Antibody Fv substitutions against an archaeal phosphomevalonate dehydratase small subunit

The target was the small subunit of an archaeal phosphomevalonate dehydratase: MKHIQLKGRTISKGQVEGEAIVSHKPISFLGGVNDDGIIIDKENELYGKSIKDKIFVFPTGKGSTVGSYVIYALAKKGILKGIINSQCEVIVATGAILGKIPLVDNIDISKINNGDRVIINGDNGTIKLFKEE

The starting Fv, numbered sequentially along each chain, was: VH: QVQLVESGGNVVQPGRSLRLSCTASGFTIKGSYMHWVRQAPDKGLEWVAIITRNAGFGFYADSVKGRFTISRDNSKDTLYLQMNSLRAEDTAVYYCAKHRVNVEDDDYLDVWGQGTTVTVSS VL: DIQMTQSPSTLSASVGDRVTITCRASQSVSDVLAWYQQKPGKAPKLLIYKASTLQSGVPSRFSGSGSGTEFTLTISGLQPDDFATYYCQQHYLYLTFGQGTKVEIK

A model of the two together, with the target as the first chain:
């Protein structure tokens, strides 16, 4: 077992651990994620996959403030538990803060693969990655 | 034809309550985020409230928070606004509007009703 | 809140004129901005979204530009049907409308 620590910026406090699910494309929460946490954007490499019980890793959000309310609703349903971004935009930040979802940005997400076990420490802005050998 | 029709507007005294309805035809509201937007006489547009899909959570402008409640009945394709403790500044035409859902397009209100008029005066 | 300020508040123009309406945001809204047209007694109608993308069915004489904090709506070759009030709206952080610009044809 091998681990790497990444340092970023805290957007929303809290600590969480989970398996990473990684999109390399921007995420629209309104049009690209349904109420059950399934990716419904057919152009996304994660199409048909679930973010439930996973740490959602993506470069940035897109869309409007309604995406903040989608994130809030997913958080209140226990579907979305943590976010890692390259550069968090205000919509995702607002939703994560309202929903109390740990979020760290300024992370080189190319170092995170689908299935990696990750720990978000939103209290000090660090990410621990655990790689399979 | 896609359409939203509001009803329930009336003339009432301050402190009273009204319930507005907005019924959809030509589409189902189940998959859509829905809004109320109002416009006071000779004034601009003011966002009032949004409700998430599936009778989820309502969010409100500060001017109405605690007094207004947005709700939906997806089986009737109907959106509601319960307005309590009405004030003179709540006098407006109230529009319901559908939020467009698309991965590539930014959010905007693509279907609007014709509005229902609420007048609050003593 | 992000404040949206339109200018001018009212403008008068003749048929065939090129008119420009400006919308300024108090902080960046990226390109998450829409323009609506509203005629007396009618609901608003979407013209432009994503700052510059023309909604289907809207005449090509309408165009939008800008990003960040400064946006413009341009009508090239003003027609009698274009007298109305125009609103910008940002969706970047919450939802706010500009105060409106009334275009009078004369």
């Amino acid at each position: 077992m091998k681990h790497i620590q990444l340092k970023g910026r805290t957007i929303s406090k809290g600590q969480v651990e989970g398996e990473a699910i990684v999109s390399h494309k921007p995420i629209s929460f309104l049009g690209g994620v349904n109420d059950d946490g399934i990716i419904i954007d057919k152009e996304n490499e994660l199409y048909g996959k679930s973010i439930k019980d996973k740490i959602f890793v993506f470069p940035t959000g897109k869309g409007s403030t309604v995406g903040s309310y989608v994130i809030y609703a997913l958080a209140k349903k226990g579907i979305l538990k943590g976010i890692i971004n390259s550069q968090c935009e205000v919509i995702v930040a607002t939703g994560a803060i309202l929903g109390k979802i740990p979020l760290v940005d300024n992370i080189d997400i190319s170092k995170i693969n689908n299935g990696d076990r990750v720990i978000i420490n939103g209290d000090n802005g660090t990410i621990k990655l655990f790689k399979e050998e | 034809q896609v359409q939203l029709v509001e009803s329930g507007g009336n003339v009432v005294q301050p402190g009273r309550s009204l319930r507005l309805s907005c019924t959809a035809s030509g589409f189902t509201i189940k998959g859509s985020y829905m809004h109320w937007v109002r416009q006071a006489p000779d004034k601009g547009l003011e966002w009032v409230a949004i409700i998430t899909r599936n009778a989820g959570f309502g969010f409100y402008a500060d001017s109405v928070k605690g007094r207004f409640t947005i709700s939906r009945d997806n089986s009737k394709d109907t959106l509601y606004l319960q307005m309590n403790s009405l004030r003179a500044e709540d006098t407006a035409v109230y529009y319901c509007a559908k939020h467009r859902v698309n991965v590539e397009d930014d959010d905007y209100l693509d279907v609007w009703g014709q509005g229902t008029t609420v007048t609050v005066s003593s | 809140d992000i404040q949206m300020t339109q200018s001018p508040s009212t403008l008068s123009a003749s048929v065939g004129d090129r008119v420009t309406i400006t919308c300024r945001a108090s902080q960046s809204v990226s390109d998450v901005l829409a323009w609506y047209q509203q005629k007396p007694g009618k609901a608003p109608k979407l013209l432009i979204y994503k700052a510059s993308t023309l909604q289907s069915g809207v005449p090509s004489r309408f165009s939008g530009s800008g990003s960040g904090t400064e946006f413009t709506l341009t009508i090239s070759g003003l027609q009698p049907d274009d007298f109305a009030t125009y609103y910008c709206q940002q969706h970047y952080l919450y939802l706010t409308f500009g105060q409106g610009t009334k275009v009078e044809i004369k």

All structures and binding outcomes here were computed predictions, not measurements.

The first variant was light-chain Y94L, in CDR-L3, where the tyrosine's backbone hydrogen-bonded to target T65. It ranked far worse than its parent, the starting design. The model could no longer place the antibody reliably. Leucine could have made the same backbone bond, so that contact did not explain the loss.

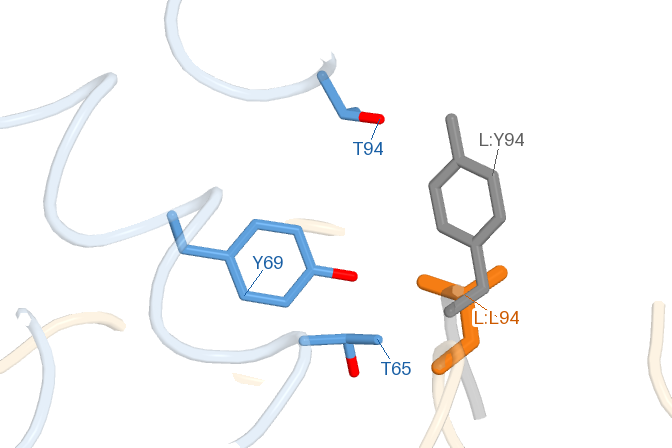
Light-chain Y94L is shown with the old side chain in gray, the new one in orange, and target T65, Y69 and T94 in blue. The close-ups each come from a single predicted structure, whose polar contacts are dashed; some don't hold up in repeat predictions, and the text doesn't count them.

Heavy-chain F59V changed a CDR-H2 phenylalanine that lay against Y69 and Y72 on a target helix. The result was a large predicted loss, with no dependable binding mode. Valine was probably a poor substitute for a broad ring against two tyrosines.

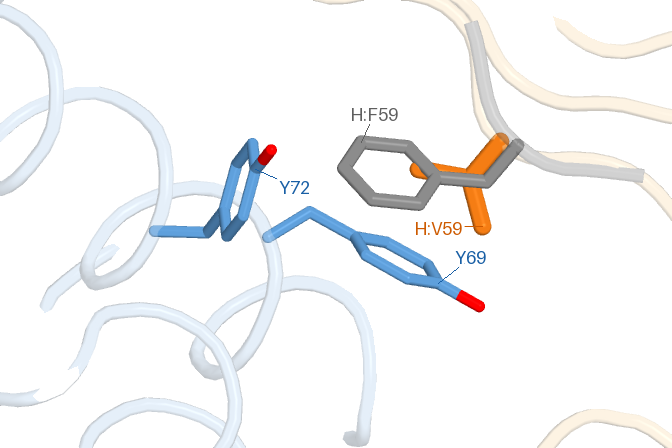
Heavy-chain F59V is overlaid on the parent's pose beside target Y69 and Y72.

Heavy-chain F59M replaced the same ring with a flexible hydrophobic chain. By the model, this variant was far less likely to bind, and its placement was uncertain. Hydrophobicity alone apparently did not satisfy this site.

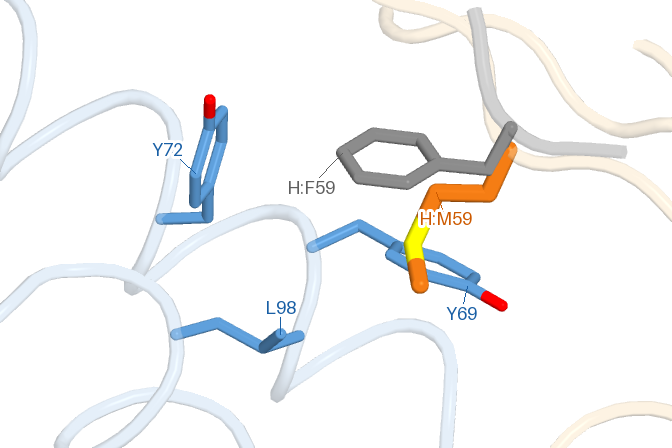
Heavy-chain F59M is overlaid on the parent's pose near target Y69, Y72 and L98.

Heavy-chain R53Y removed a CDR-H2 arginine that formed a salt bridge with target D35 and hydrogen bonds to the target backbone at L30 and V33. Predicted affinity decreased sharply, and no convincing complex emerged. Tyrosine lacks arginine's positive charge and multiple hydrogen-bond donors, which likely mattered beside the aspartate.

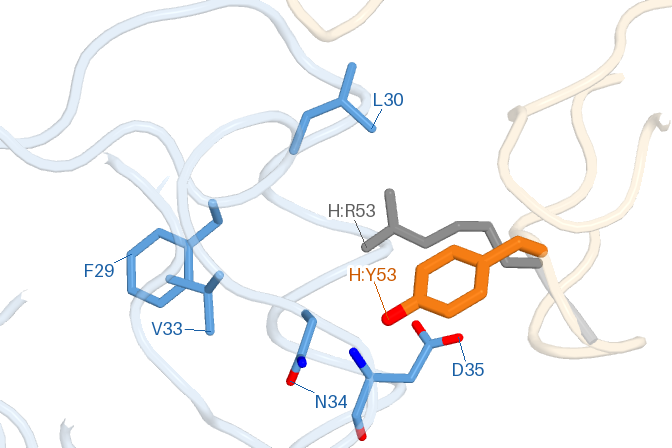
Heavy-chain R53Y is overlaid on the parent's pose with target F29, L30, V33, N34 and D35.

Heavy-chain F59K put lysine in place of the phenylalanine contacting target Y69 and Y72. It was predicted to be highly damaging and gave no trustworthy pose. Lysine can interact favorably with aromatic rings, but together with valine and methionine, this result suggested a need for a flat aromatic surface.

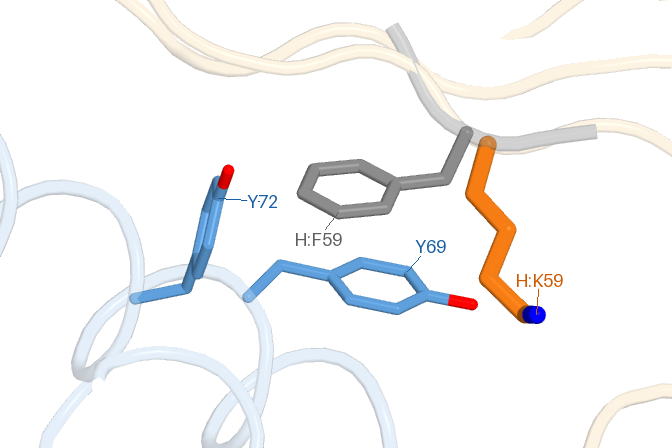
Heavy-chain F59K is shown with target Y69 and Y72.

Heavy-chain I50L altered a CDR-H2 residue that also rested against target Y69. It ranked worse, so the starting design remained the parent. Leucine still contacted that tyrosine, leaving no obvious explanation, although its different branching may have fitted less snugly.

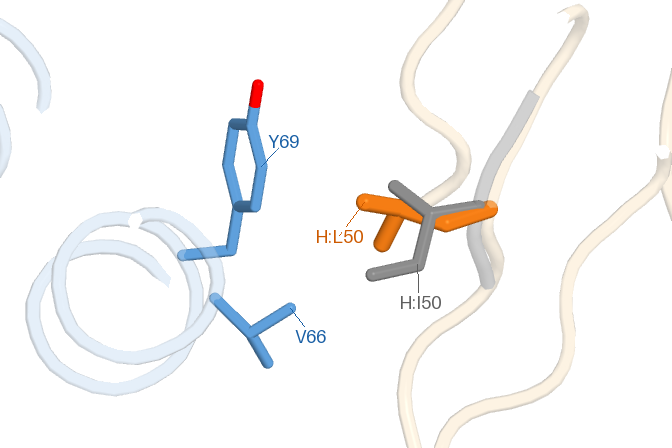
Heavy-chain I50L is shown beside target V66 and Y69.

Light-chain L95F enlarged a CDR-L3 residue that had no consistent target contact. It brought a large predicted gain and became the parent. The new ring packed against target T65 and Y69, and light-chain Y92 gained a backbone-to-backbone hydrogen bond with target T65. Meanwhile, heavy-chain Y33 lost contact with target L30 and V70, and heavy-chain R53 lost its bond to the target L30 backbone. The ring probably filled space beside the helix that leucine could not, outweighing those losses.

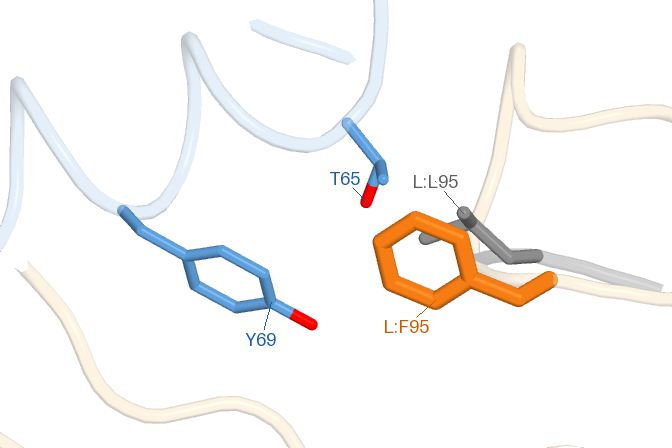
Light-chain L95F is shown with target T65 and Y69.

Light-chain V32T introduced a hydroxyl where a CDR-L1 valine sat against target S64. This variant ranked far worse than the new parent. Threonine only grazed target G63, although new contacts appeared between heavy-chain D105 and target G63, and between light-chain F95 and target V66. Because valine and threonine are similar in shape, the added polarity was the likely problem.

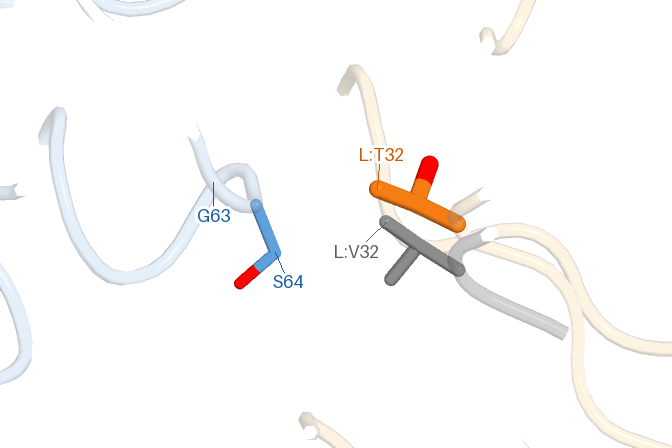
Light-chain V32T is shown near target G63 and S64.

Heavy-chain Y108K changed a CDR-H3 tyrosine with no persistent contact to the target. Predicted affinity increased, and the substitution was carried forward. Lysine made no stable contact either, and heavy-chain V103 lost its packing against target G31. The contacts did not account for the gain, though an indirect effect on loop shape or charge was possible.

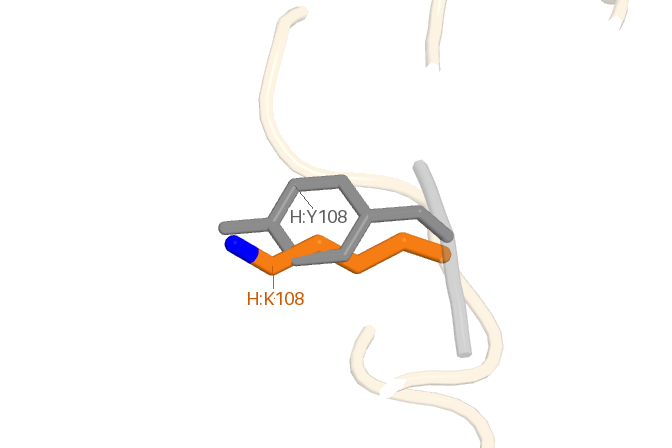
Heavy-chain Y108K is shown with no target residue close enough to draw.

Light-chain Y94T replaced the tyrosine whose backbone bonded to target T65. It was predicted to be tolerated, ranking about level with the parent, and was not kept. Threonine preserved the bond, heavy-chain V103 regained target G31, and light-chain H91 lost its backbone bond to target T65. An aromatic ring thus seemed unnecessary here. The contrast with leucine could have reflected either the side chain or the different parent, which now had light-chain F95 next door.

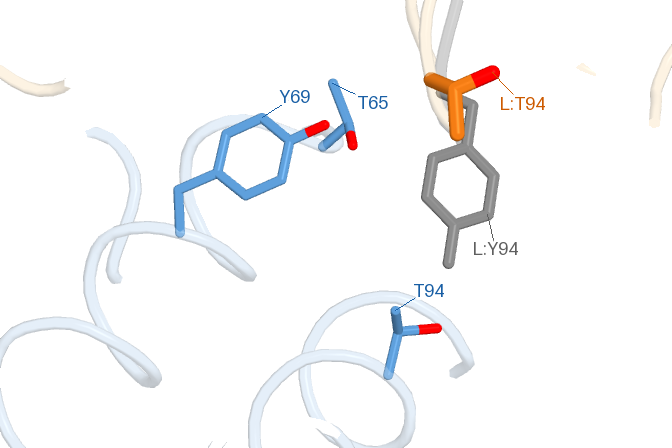
Light-chain Y94T is shown with target T65, Y69 and T94.

Heavy-chain D107E lengthened a CDR-H3 aspartate that, in this parent, touched target L30 and hydrogen-bonded to target S64. It was predicted to be advantageous and became the parent. Glutamate kept both interactions, while heavy-chain D105 gained packing against target L30 and hydrogen bonds to target S28 and the G31 backbone. In exchange, heavy-chain V101 lost contact with target V66, and light-chain H91 and Y92 lost hydrogen bonds to target T65 and E89, respectively. The extra methylene may have let CDR-H3 settle against the target loop while still holding the serine.

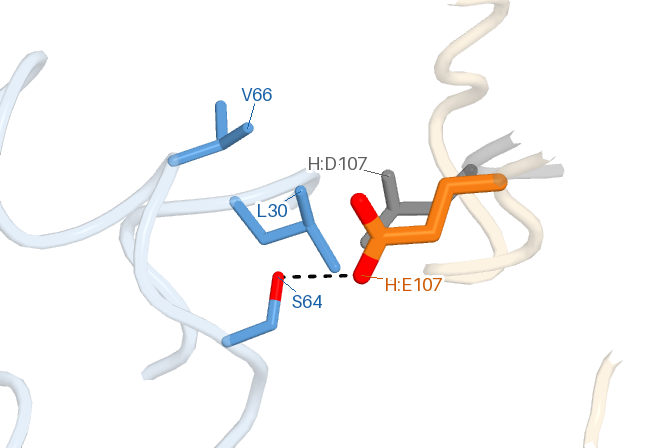
Heavy-chain D107E is shown beside target L30, S64 and V66.

Light-chain Y92Q changed a CDR-L3 tyrosine that packed against target V90 and I91 and shared a backbone hydrogen bond with target T65. The predicted loss was large. Glutamine only brushed target T65 and V90, and the antibody shifted, costing heavy-chain D105 its newly gained contacts. Heavy-chain H99, heavy-chain E107 and light-chain H91 picked up interactions with target V66, S64 and T65, respectively, without compensating. The ring's hold on the hydrophobic patch had probably helped orient the whole Fv.

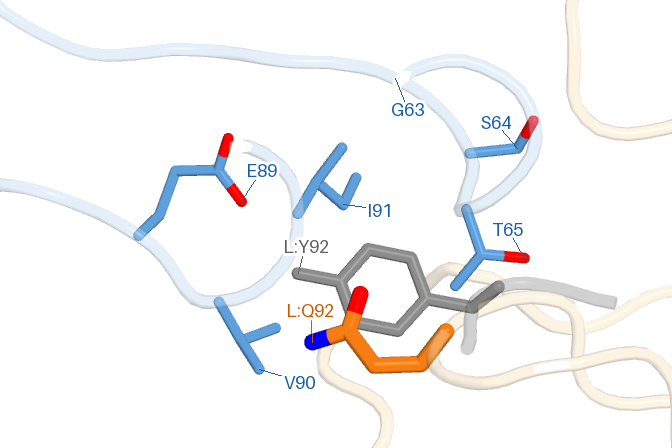
Light-chain Y92Q is shown with target G63, S64, T65, E89, V90 and I91.

Heavy-chain F57Y added a hydroxyl to a CDR-H2 ring lying along target Y72, A73 and K76. Predicted affinity was essentially unchanged, and the parent was retained. Tyrosine contacted the same residues, suggesting that the ring did the work and the hydroxyl added little.

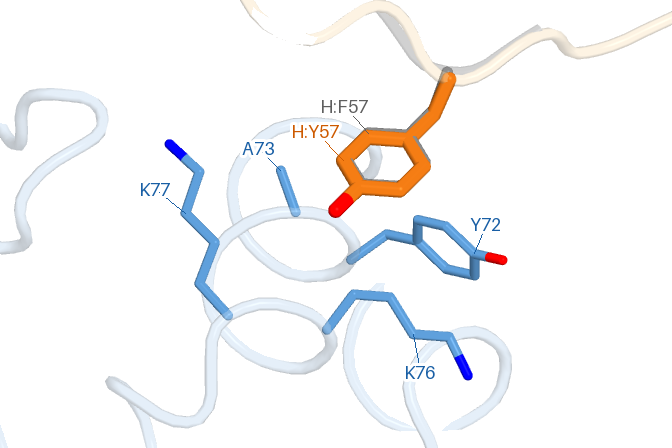
Heavy-chain F57Y is shown alongside target Y72, A73, K76 and K77.

Heavy-chain A55E placed an acid at a CDR-H2 position that had not consistently reached the target. It ranked about the same and was not adopted. Glutamate packed against target A73 and K77 and formed a salt bridge with that lysine, but it also approached target D35. Repulsion from the aspartate may have cancelled the benefit.

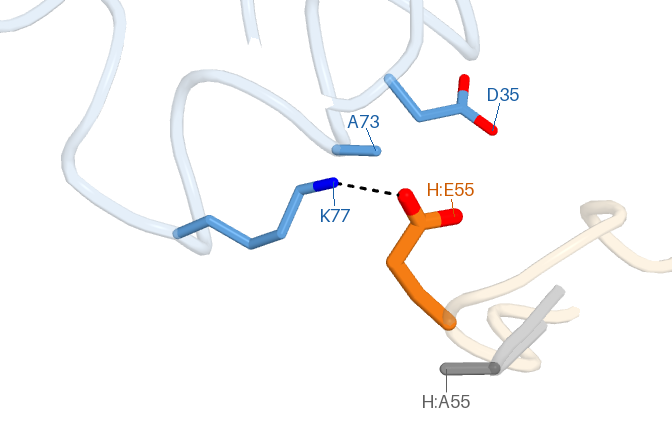
Heavy-chain A55E is shown with target D35, A73 and K77.

The best design was light-chain L95F + heavy-chain Y108K + heavy-chain D107E, which ranked far better than the start and had a confidently predicted interface: VH: QVQLVESGGNVVQPGRSLRLSCTASGFTIKGSYMHWVRQAPDKGLEWVAIITRNAGFGFYADSVKGRFTISRDNSKDTLYLQMNSLRAEDTAVYYCAKHRVNVEDDEKLDVWGQGTTVTVSS VL: DIQMTQSPSTLSASVGDRVTITCRASQSVSDVLAWYQQKPGKAPKLLIYKASTLQSGVPSRFSGSGSGTEFTLTISGLQPDDFATYYCQQHYLYFTFGQGTKVEIK

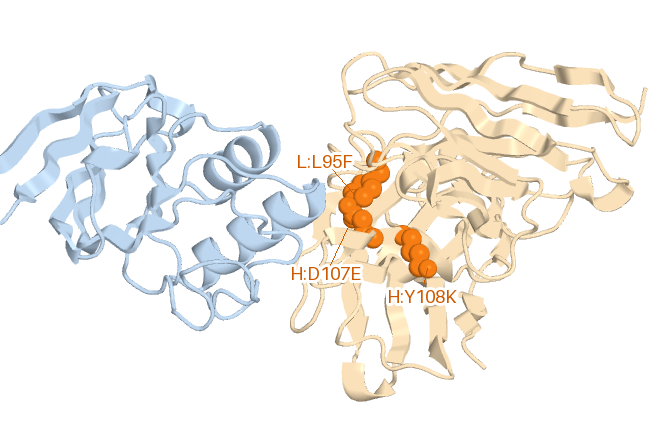
The final complex is shown with the target in pale blue, the Fv in pale orange, and the substituted side chains as orange spheres.

Overall, the predictions favored aromatic packing on the target's helices: phenylalanine at light-chain 95 against target T65 and Y69, phenylalanine at heavy-chain 59 against target Y69 and Y72, and tyrosine at light-chain 92 against target V90 and I91. Either ring served at heavy-chain 57. Against the target's loops, they favored heavy-chain R53 opposite target D35, and both heavy-chain E107 and nonpolar light-chain V32 at target S64, with heavy-chain D105 reaching target S28 and G31. Isoleucine was preferred over leucine at heavy-chain 50, and lysine over tyrosine at heavy-chain 108, despite no steady contact there. The model argued against exchanging the rings at heavy-chain 59 or light-chain 92 for nonaromatic side chains, giving up the arginine, making light-chain 32 polar, or putting leucine at light-chain 94, at least in the starting design. A new salt bridge that also brought like charges together offered no predicted advantage.